# Tuning an antibody against a Corynebacterium thioesterase

The target was a PaaI family thioesterase from Corynebacterium: MSVAELLNTAISRPLTDAELSELNEINTGLDATLGVNYTVVSRKQVRAQISVAEGHLQPFGLVNGGVFCSLAESTGSLLAMILADGQPVAGVNNTTDMISSVKAGVVTVIAAPLHNGATTQLISVECFQRDRLVARTTLRTIRLEG

The starting binder was an antibody Fv: VH: QVQLVQSGAEVKKPGSSVKVSCKASGGSFSKQIYSWVRQAPGQGLEWMGWISPLFEVTNYAQKFQGRVIITADESSNTAYMELNSLKSEDTAVYYCAKLARYEDPYTVVPLPLYIDIWGQGTMVTVSS VL: DIVLTQTPLSLPVSLGDQASISCRSSQSLLDDDDDGSVHWYLQKPGQSPKLLIYKASNRASGVPDRFSGSGSGTDFTLKISRVEAEDLGVYFCSQKDDNERITFGAGTKLELK

This is the structural model for those sequences.
Amino acid sequence: MSVAELLNTAISRPLTDAELSELNEINTGLDATLGVNYTVVSRKQVRAQISVAEGHLQPFGLVNGGVFCSLAESTGSLLAMILADGQPVAGVNNTTDMISSVKAGVVTVIAAPLHNGATTQLISVECFQRDRLVARTTLRTIRLEG
Amino acid sequence: QVQLVQSGAEVKKPGSSVKVSCKASGGSFSKQIYSWVRQAPGQGLEWMGWISPLFEVTNYAQKFQGRVIITADESSNTAYMELNSLKSEDTAVYYCAKLARYEDPYTVVPLPLYIDIWGQGTMVTVSS
Amino acid sequence: DIVLTQTPLSLPVSLGDQASISCRSSQSLLDDDDDGSVHWYLQKPGQSPKLLIYKASNRASGVPDRFSGSGSGTDFTLKISRVEAEDLGVYFCSQKDDNERITFGAGTKLELK
């Protein structure tokens, strides 16, 4: 399946484990560079994880704050495209609060809709390590077709 | 607070299925996370899975993947656990439970933390 | 997956004794102030389990001061300063993994000598 076909499926129902595996196998670009692994893809939630690696770290051994911005952009934009019923969307604002530092382990990213308008979407993205909120993003997207 | 009341005891034959209900009261049903835990006679606790009704997300223990179905009915404030292809070793008390969730002013999505409220349990006996 | 190892599995006591129960986690990557990863439950005979301690050291509502929890990382301890008859039963520790899956220890039966 292509990304477009998986996205179309996600509009009407959550992706299955097999479809998630397929999505993660065809992962490219920044998501592949960061090692993003999607675990839930649906109209109500997009969830993903990364395992912290050396490439995520700033020079003093903490996860670079920009990683959280990037995770939120990827997961939130995927959710926004689903909410837009497969119409293209563009990110127009990403406001990320870095709340707690991370140095190792797994980061869980959870995107959920705040508002699905005719023109714009507002997405809340929260990053956790176990039980601790480490970053929070408000992502605004706009439908591109005019 | 939240209270959980489960359906009554059941006796089942091997190869059949059971569906245990858990009616919740005293809170916002869809915003909570409901979990199922079983305990065979004289044994420890075994987590089976949980559901977030609001986001329609389920999570199952590896051992039960493919045999257990956890659902929720918002109209009746009831969570369900269905276990298929029953065997004698599935004889156990089945508990529903509510998970405490992460809380702060930023959190939109309920993140499960620990079990804070348990139902009374439902005995399921599997015998010929 | 996380494995929680409880010791001892059986703890015979006399009323008024101190009791100490250990729970060791096979994994912990958290090296911060969040010590809330292990939770304790008491199951009295014939009853459902009930929350006793959450986030390693916080007593649930109505739990007497004689119960205390401590620990961080991989090693957690539940202590009872003076065992009473109502404390008898099976104690379970619990932890959530990175995939939001819950694991229980095998249990520690606190029983009279």

The site lay mostly on the target's beta strands and their connecting loops. Hydrophobic I110, L114, F128 and L133 shared it with charged residues such as E126, D131 and R136. CDR-H3 covered this mixed surface, CDR-H2 reached V40 and K44, and CDR-L3 met R47, Q49, V106, R130 and D131.

Binder residues here carry a VH or VL label, and unlabelled residues belong to the target. Numbering runs sequentially along each chain, not by an antibody scheme. All structures and binding effects came from computation rather than measurement. Each variant was built on the best design so far, called the baseline.

## CDR-H3 around E126 and F128

VH T107->S removed a methyl group from a threonine that only grazed the target's E126, F128 and L133. The predicted effect was much stronger binding, and this variant became the baseline.

The serine formed a hydrogen bond with E126. Nearby, VH V109 settled against E126 and F128, and VH D104 gained a salt bridge to R136, while VH Y106 lost its backbone hydrogen bond to that arginine. Since threonine also has a hydroxyl, the likely advantage was that an unbranched side chain could aim it at the carboxylate more easily.

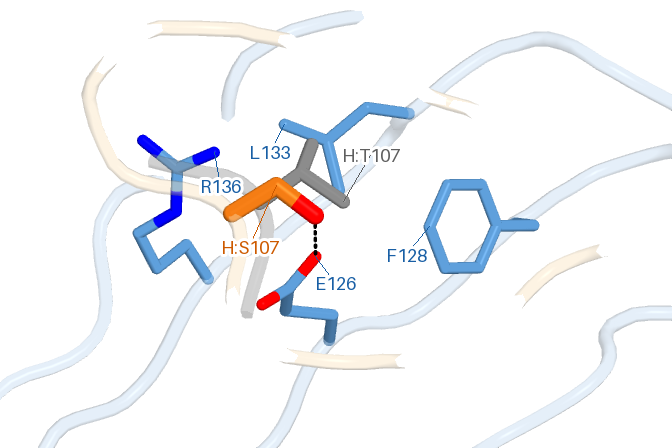
VH T107->S, with the old side chain in gray, the new one in orange, and target residues E126, F128, L133 and R136 in blue. The close-ups each come from a single predicted structure, whose polar contacts are dashed; the text follows the consensus of the predictions, so the two can differ.

Next door, VH V108 rested against L114 and hydrogen-bonded to E126 through its backbone. VH V108->T kept the shape but replaced a methyl with a hydroxyl. Applied to the baseline, it disfavored binding in the model and was dropped.

The threonine kept the backbone bond and added hydrogen bonds to S124 and E126. However, the L114 packing disappeared, as did the contacts of VH D104 and VH Y106 with R136. A hydroxyl must shed water to enter an interface, so the new bonds may not have repaid the lost hydrophobic contact.

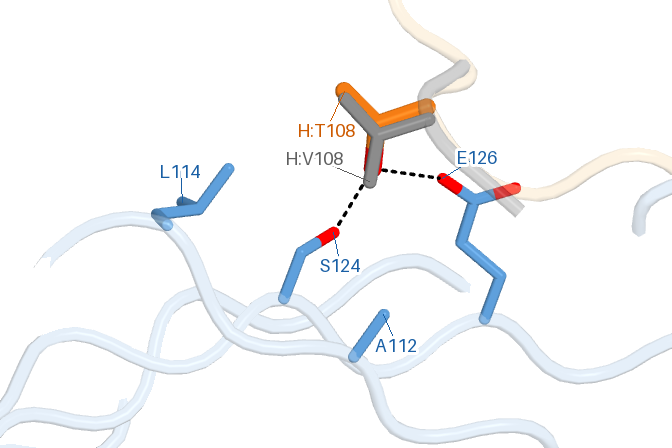
VH V108->T beside target residues A112, L114, S124 and E126.

VH S107->V put a branched, nonpolar side chain in place of the serine bonded to E126. The baseline was predicted to remain the better binder. Valine packed against E126 and L133 but could not supply the hydrogen bond, and VH D104 and VH V109 lost the contacts that had arrived with serine. That partial return to the starting arrangement suggested that branching here shifted the neighboring residues.

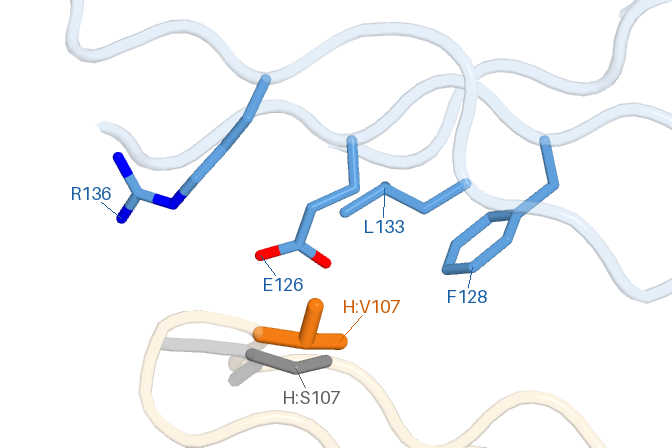
VH S107->V with target residues E126, F128, L133 and R136.

VH Y102->V shortened an aromatic residue that lay across F128 and L133. Computed affinity decreased relative to the baseline. Valine still reached F128 but no longer L133, and two salt bridges went missing, VH D104 to R136 and VL D31 to R132. Spanning both hydrophobic residues probably required the reach of the ring.

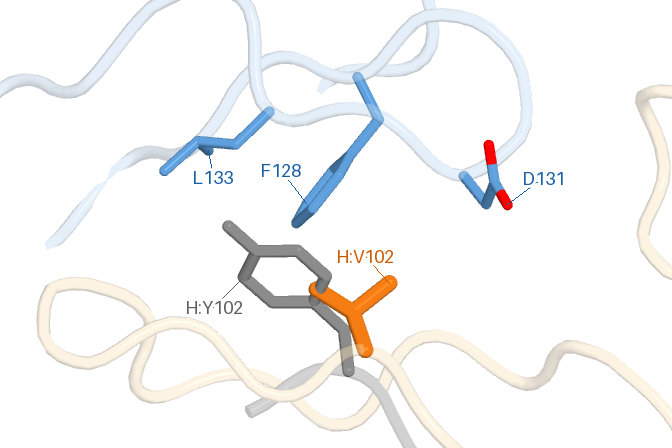
VH Y102->V with target residues F128, D131 and L133.

## The light-chain loops and the CDR-H3 tip

In CDR-L1, VL D35->S removed the charge from a residue with no consistent target contact. Variant and baseline were predicted to bind about equally, so the aspartate stayed. Serine found no lasting partner either. The bridge from VL D31 to R132 was lost, which suggested that it contributed little.

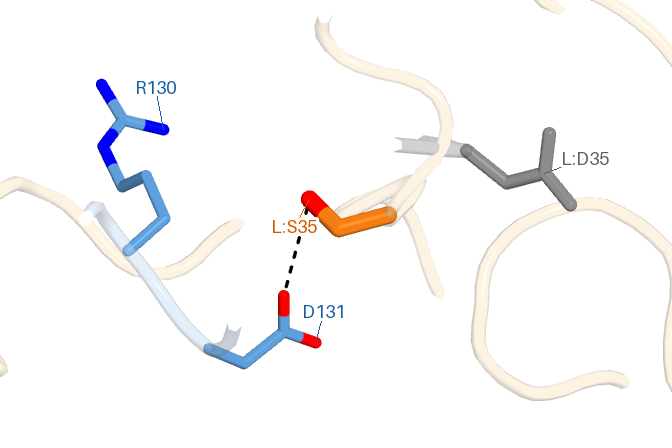
VL D35->S near target residues R130 and D131.

Back in CDR-H3, VH S107->G deleted the side chain that hydrogen-bonded to E126. Modelled binding trailed that of the baseline. Glycine made no stable contact, and VH D104 left R136 and sat near the like-charged E126. Packing of VH V108 on L114 and VH F55 on K44 also vanished. Small size alone was apparently not enough: the hydroxyl probably helped anchor a loop that glycine made more flexible.

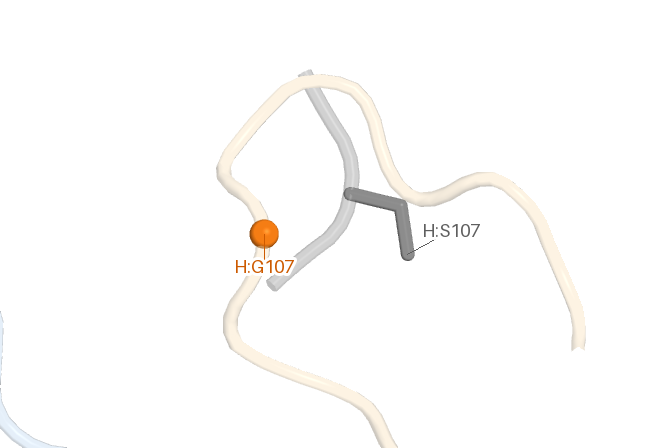
VH S107->G, with the old binder laid onto the new pose and no target residue close enough to be drawn.

In CDR-L3, VL D98->L replaced an aspartate that touched V106 and made backbone hydrogen bonds to R47 and Q49. The expected effect was weaker binding, and the mutation was set aside.

Leucine preserved all of those contacts, so they did not explain the result. Losses appeared elsewhere, including the hydrogen bond from VL N99 to Q49 and the packing of VH V57 on V40. A negative charge may also have suited this spot, since the aspartate had paired with R130 in the starting design.

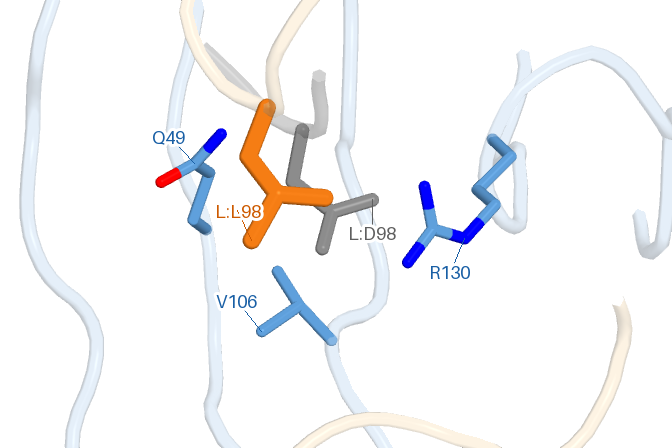
VL D98->L with target residues Q49, V106 and R130.

VH Y106->F took the hydroxyl off a ring that leaned on R136. In the prediction, the variant roughly matched the baseline, and tyrosine was retained. Phenylalanine only brushed E126 and R136, while VL L30 picked up a contact with Q129 and VL D31 lost its bridge to R132. The hydroxyl seemed dispensable.

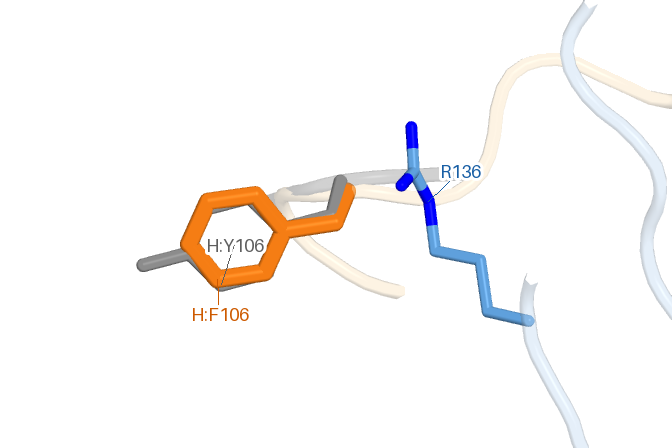
VH Y106->F beside target residue R136.

VL D31->Y put a large aromatic residue in place of the CDR-L1 aspartate paired with R132. Computed affinity increased, and the mutation joined VH T107->S in the baseline.

The tyrosine lay against A104, G105, V106, Q129 and R130, spanning two stretches of the target. The backbone of VL L29 gained a hydrogen bond to R130, and VL D35 took over the pairing with R132. The gain plausibly came from trading an easily broken salt bridge for broad packing.

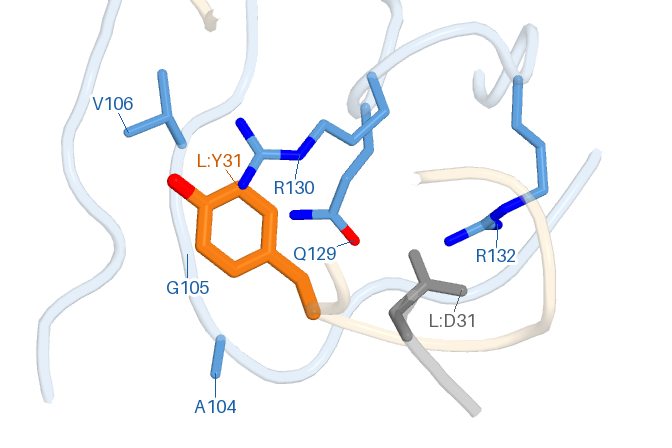
VL D31->Y with target residues A104, G105, V106, Q129, R130 and R132.

VH V108->T was then tried on this new baseline, where the valine still touched L114 and held E126 through its backbone. The variant was predicted to bind more weakly. Threonine again bonded to S124 and E126 at the expense of L114, and this time VH V109 lost its backbone bond to E126. Seeing the same trade in two backgrounds strengthened the case for a nonpolar side chain here.

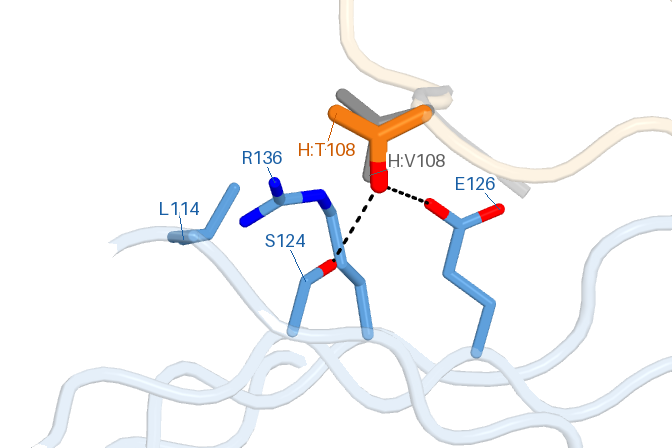
VH V108->T with target residues L114, S124, E126 and R136.

## Around R47, R130 and D131

VL K96->H changed the CDR-L3 lysine that formed a salt bridge with D131. Predicted binding fell far behind the baseline. Histidine made only glancing contact with R130 and D131. Backbone hydrogen bonds were also lost from VH V108 and VH V109 to E126, and from VL S28 to R130. Shorter and mostly uncharged at neutral pH, histidine probably could not replace a charge pair that helped position both chains.

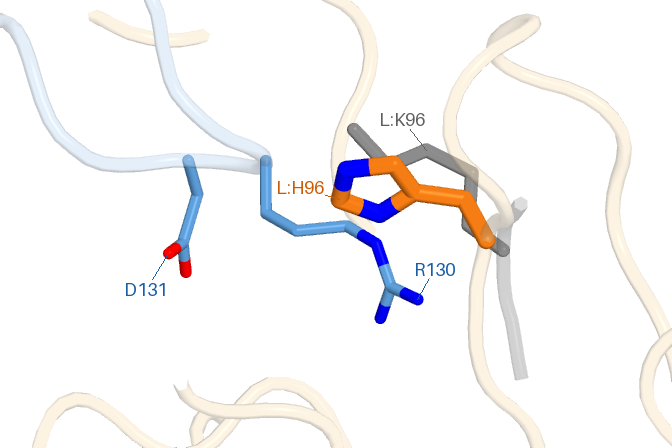
VL K96->H with target residues R130 and D131.

VL E100 lay along R47 and formed a salt bridge with it. VL E100->W substituted a bulky, neutral ring system, and the computed effect was much weaker binding.

Tryptophan touched R47, T108, I110 and F128 and hydrogen-bonded to the backbone of R130. Yet the salt bridge was gone, VL Y31 lost A104 and V106, and VH V109 lost its backbone bond to E126. The extra surface apparently could not offset the missing charge and the disturbance to other loops.

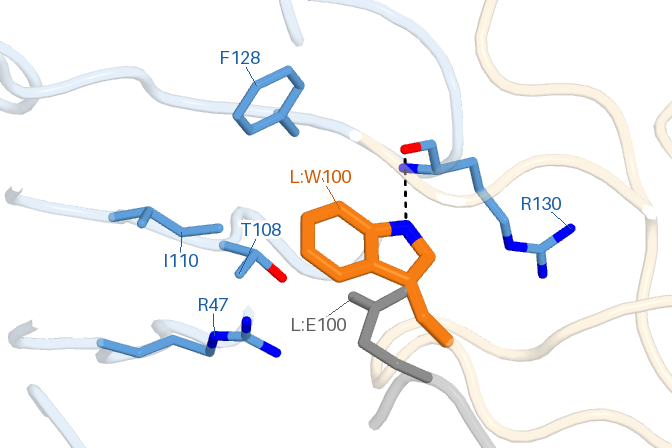
VL E100->W with target residues R47, T108, I110, F128 and R130.

VL D35->S came up again, now that the aspartate touched R130 and R132 and formed a salt bridge with the latter. Applied to this baseline, it was essentially neutral for predicted binding and was not kept. Serine stayed against R130, and its backbone bonded to the backbone of D131. Once more, a salt bridge to R132 looked optional.

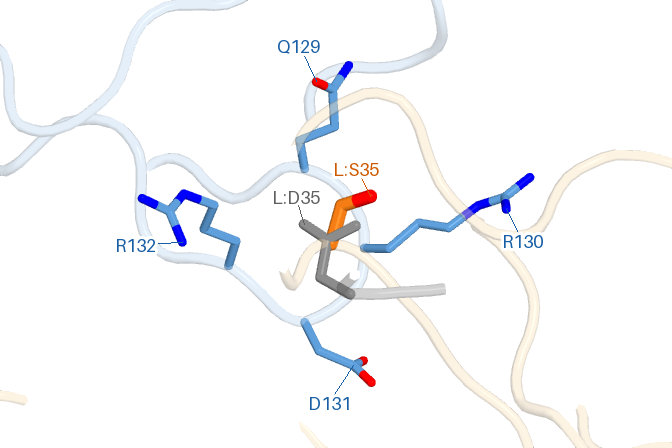
VL D35->S with target residues Q129, R130, D131 and R132.

VH L111->N put a polar amide of similar size where a CDR-H3 leucine had packed against F128 and D131. Modelled affinity dropped sharply relative to the baseline. Asparagine still touched F128 and bonded to the backbone of R130, but lost D131. The backbone bond from VH V109 to E126 and the packing of VL E100 on R47 also went. The likely problem was burying an amide against a phenyl ring, where leucine carried no comparable cost for leaving water.

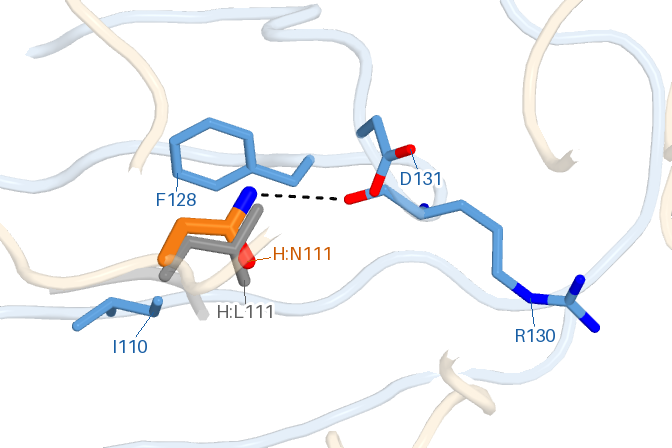
VH L111->N with target residues I110, F128, R130 and D131.

## The CDR-H2 and CDR-L1 flanks

VH V57->T introduced a hydroxyl into a CDR-H2 residue resting on V40 and Q45. The two designs were predicted to bind about the same, and valine stayed. Threonine held on to V40 and hydrogen-bonded to Q45. Unlike the same swap at VH V108, this one preserved its hydrophobic contact, which may explain the tolerance. VH V109 lost its backbone bond to E126 here too, so that loss alone was unlikely to explain the earlier declines.

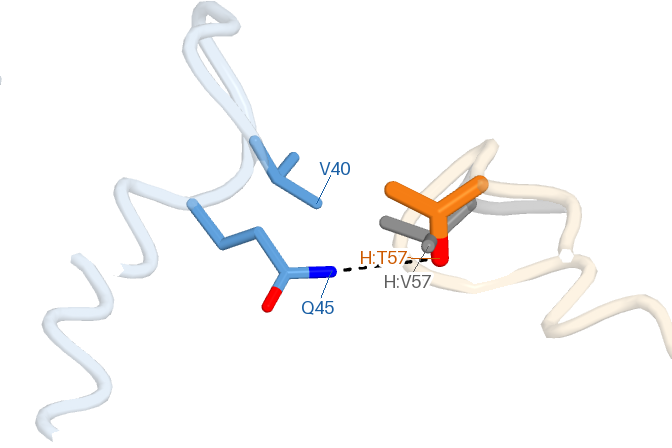
VH V57->T with target residues V40 and Q45.

VL L30->V shortened a CDR-L1 residue that had no persistent contact with the target. Predicted binding surpassed that of the baseline, and the mutation was carried forward. Valine did not engage the target either, although VL D98 gained packing against R130. The contacts did not clearly explain the improvement, and an indirect effect on loop shape was only a possibility.

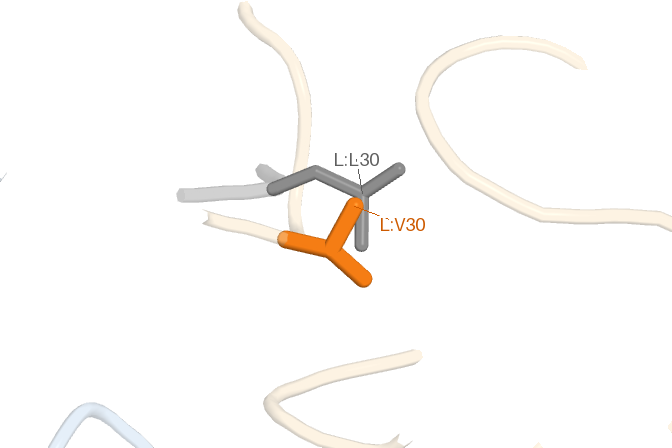
VL L30->V, with no target residue close enough to be drawn.

## The whole interface

The best design combined VH T107->S, VL D31->Y and VL L30->V. It was predicted to bind far better than the start, with a confidently modelled interface.

Its sequence was: VH: QVQLVQSGAEVKKPGSSVKVSCKASGGSFSKQIYSWVRQAPGQGLEWMGWISPLFEVTNYAQKFQGRVIITADESSNTAYMELNSLKSEDTAVYYCAKLARYEDPYSVVPLPLYIDIWGQGTMVTVSS VL: DIVLTQTPLSLPVSLGDQASISCRSSQSLVYDDDDGSVHWYLQKPGQSPKLLIYKASNRASGVPDRFSGSGSGTDFTLKISRVEAEDLGVYFCSQKDDNERITFGAGTKLELK

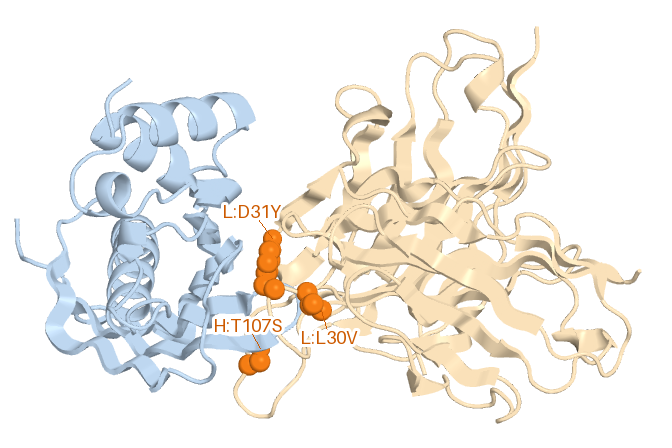
The final complex, with the target in pale blue, the binder in pale orange, and side chains that differ from the start as orange spheres.

## What this target wants from a binder

Along the strands, the predictions favored a largely hydrophobic CDR-H3 surface with a well-placed hydroxyl. Serine at VH 107 bonded to E126 and outperformed threonine, valine and glycine. Around it, the preferred residues were valine at VH 108 against L114, leucine at VH 111 against F128, and tyrosine at VH 102 across F128 and L133.

On the light chain, they favored complementary charges, above all VL K96 facing D131 and VL E100 facing R47, along with aspartate at VL 98 near R130. CDR-L1 did best with tyrosine at VL 31, spanning the A104 and R130 loops, and valine beside it at VL 30. The modest changes tried at VL 35, VH 57 and VH 106 made little difference.

The predictions argued against giving up the salt bridges to D131 and R47, shrinking VH Y102, or placing polar side chains at VH 108 and VH 111. At VH 108, VH 111 and VL 100, added contacts did not make up for a poorer chemical match to the target.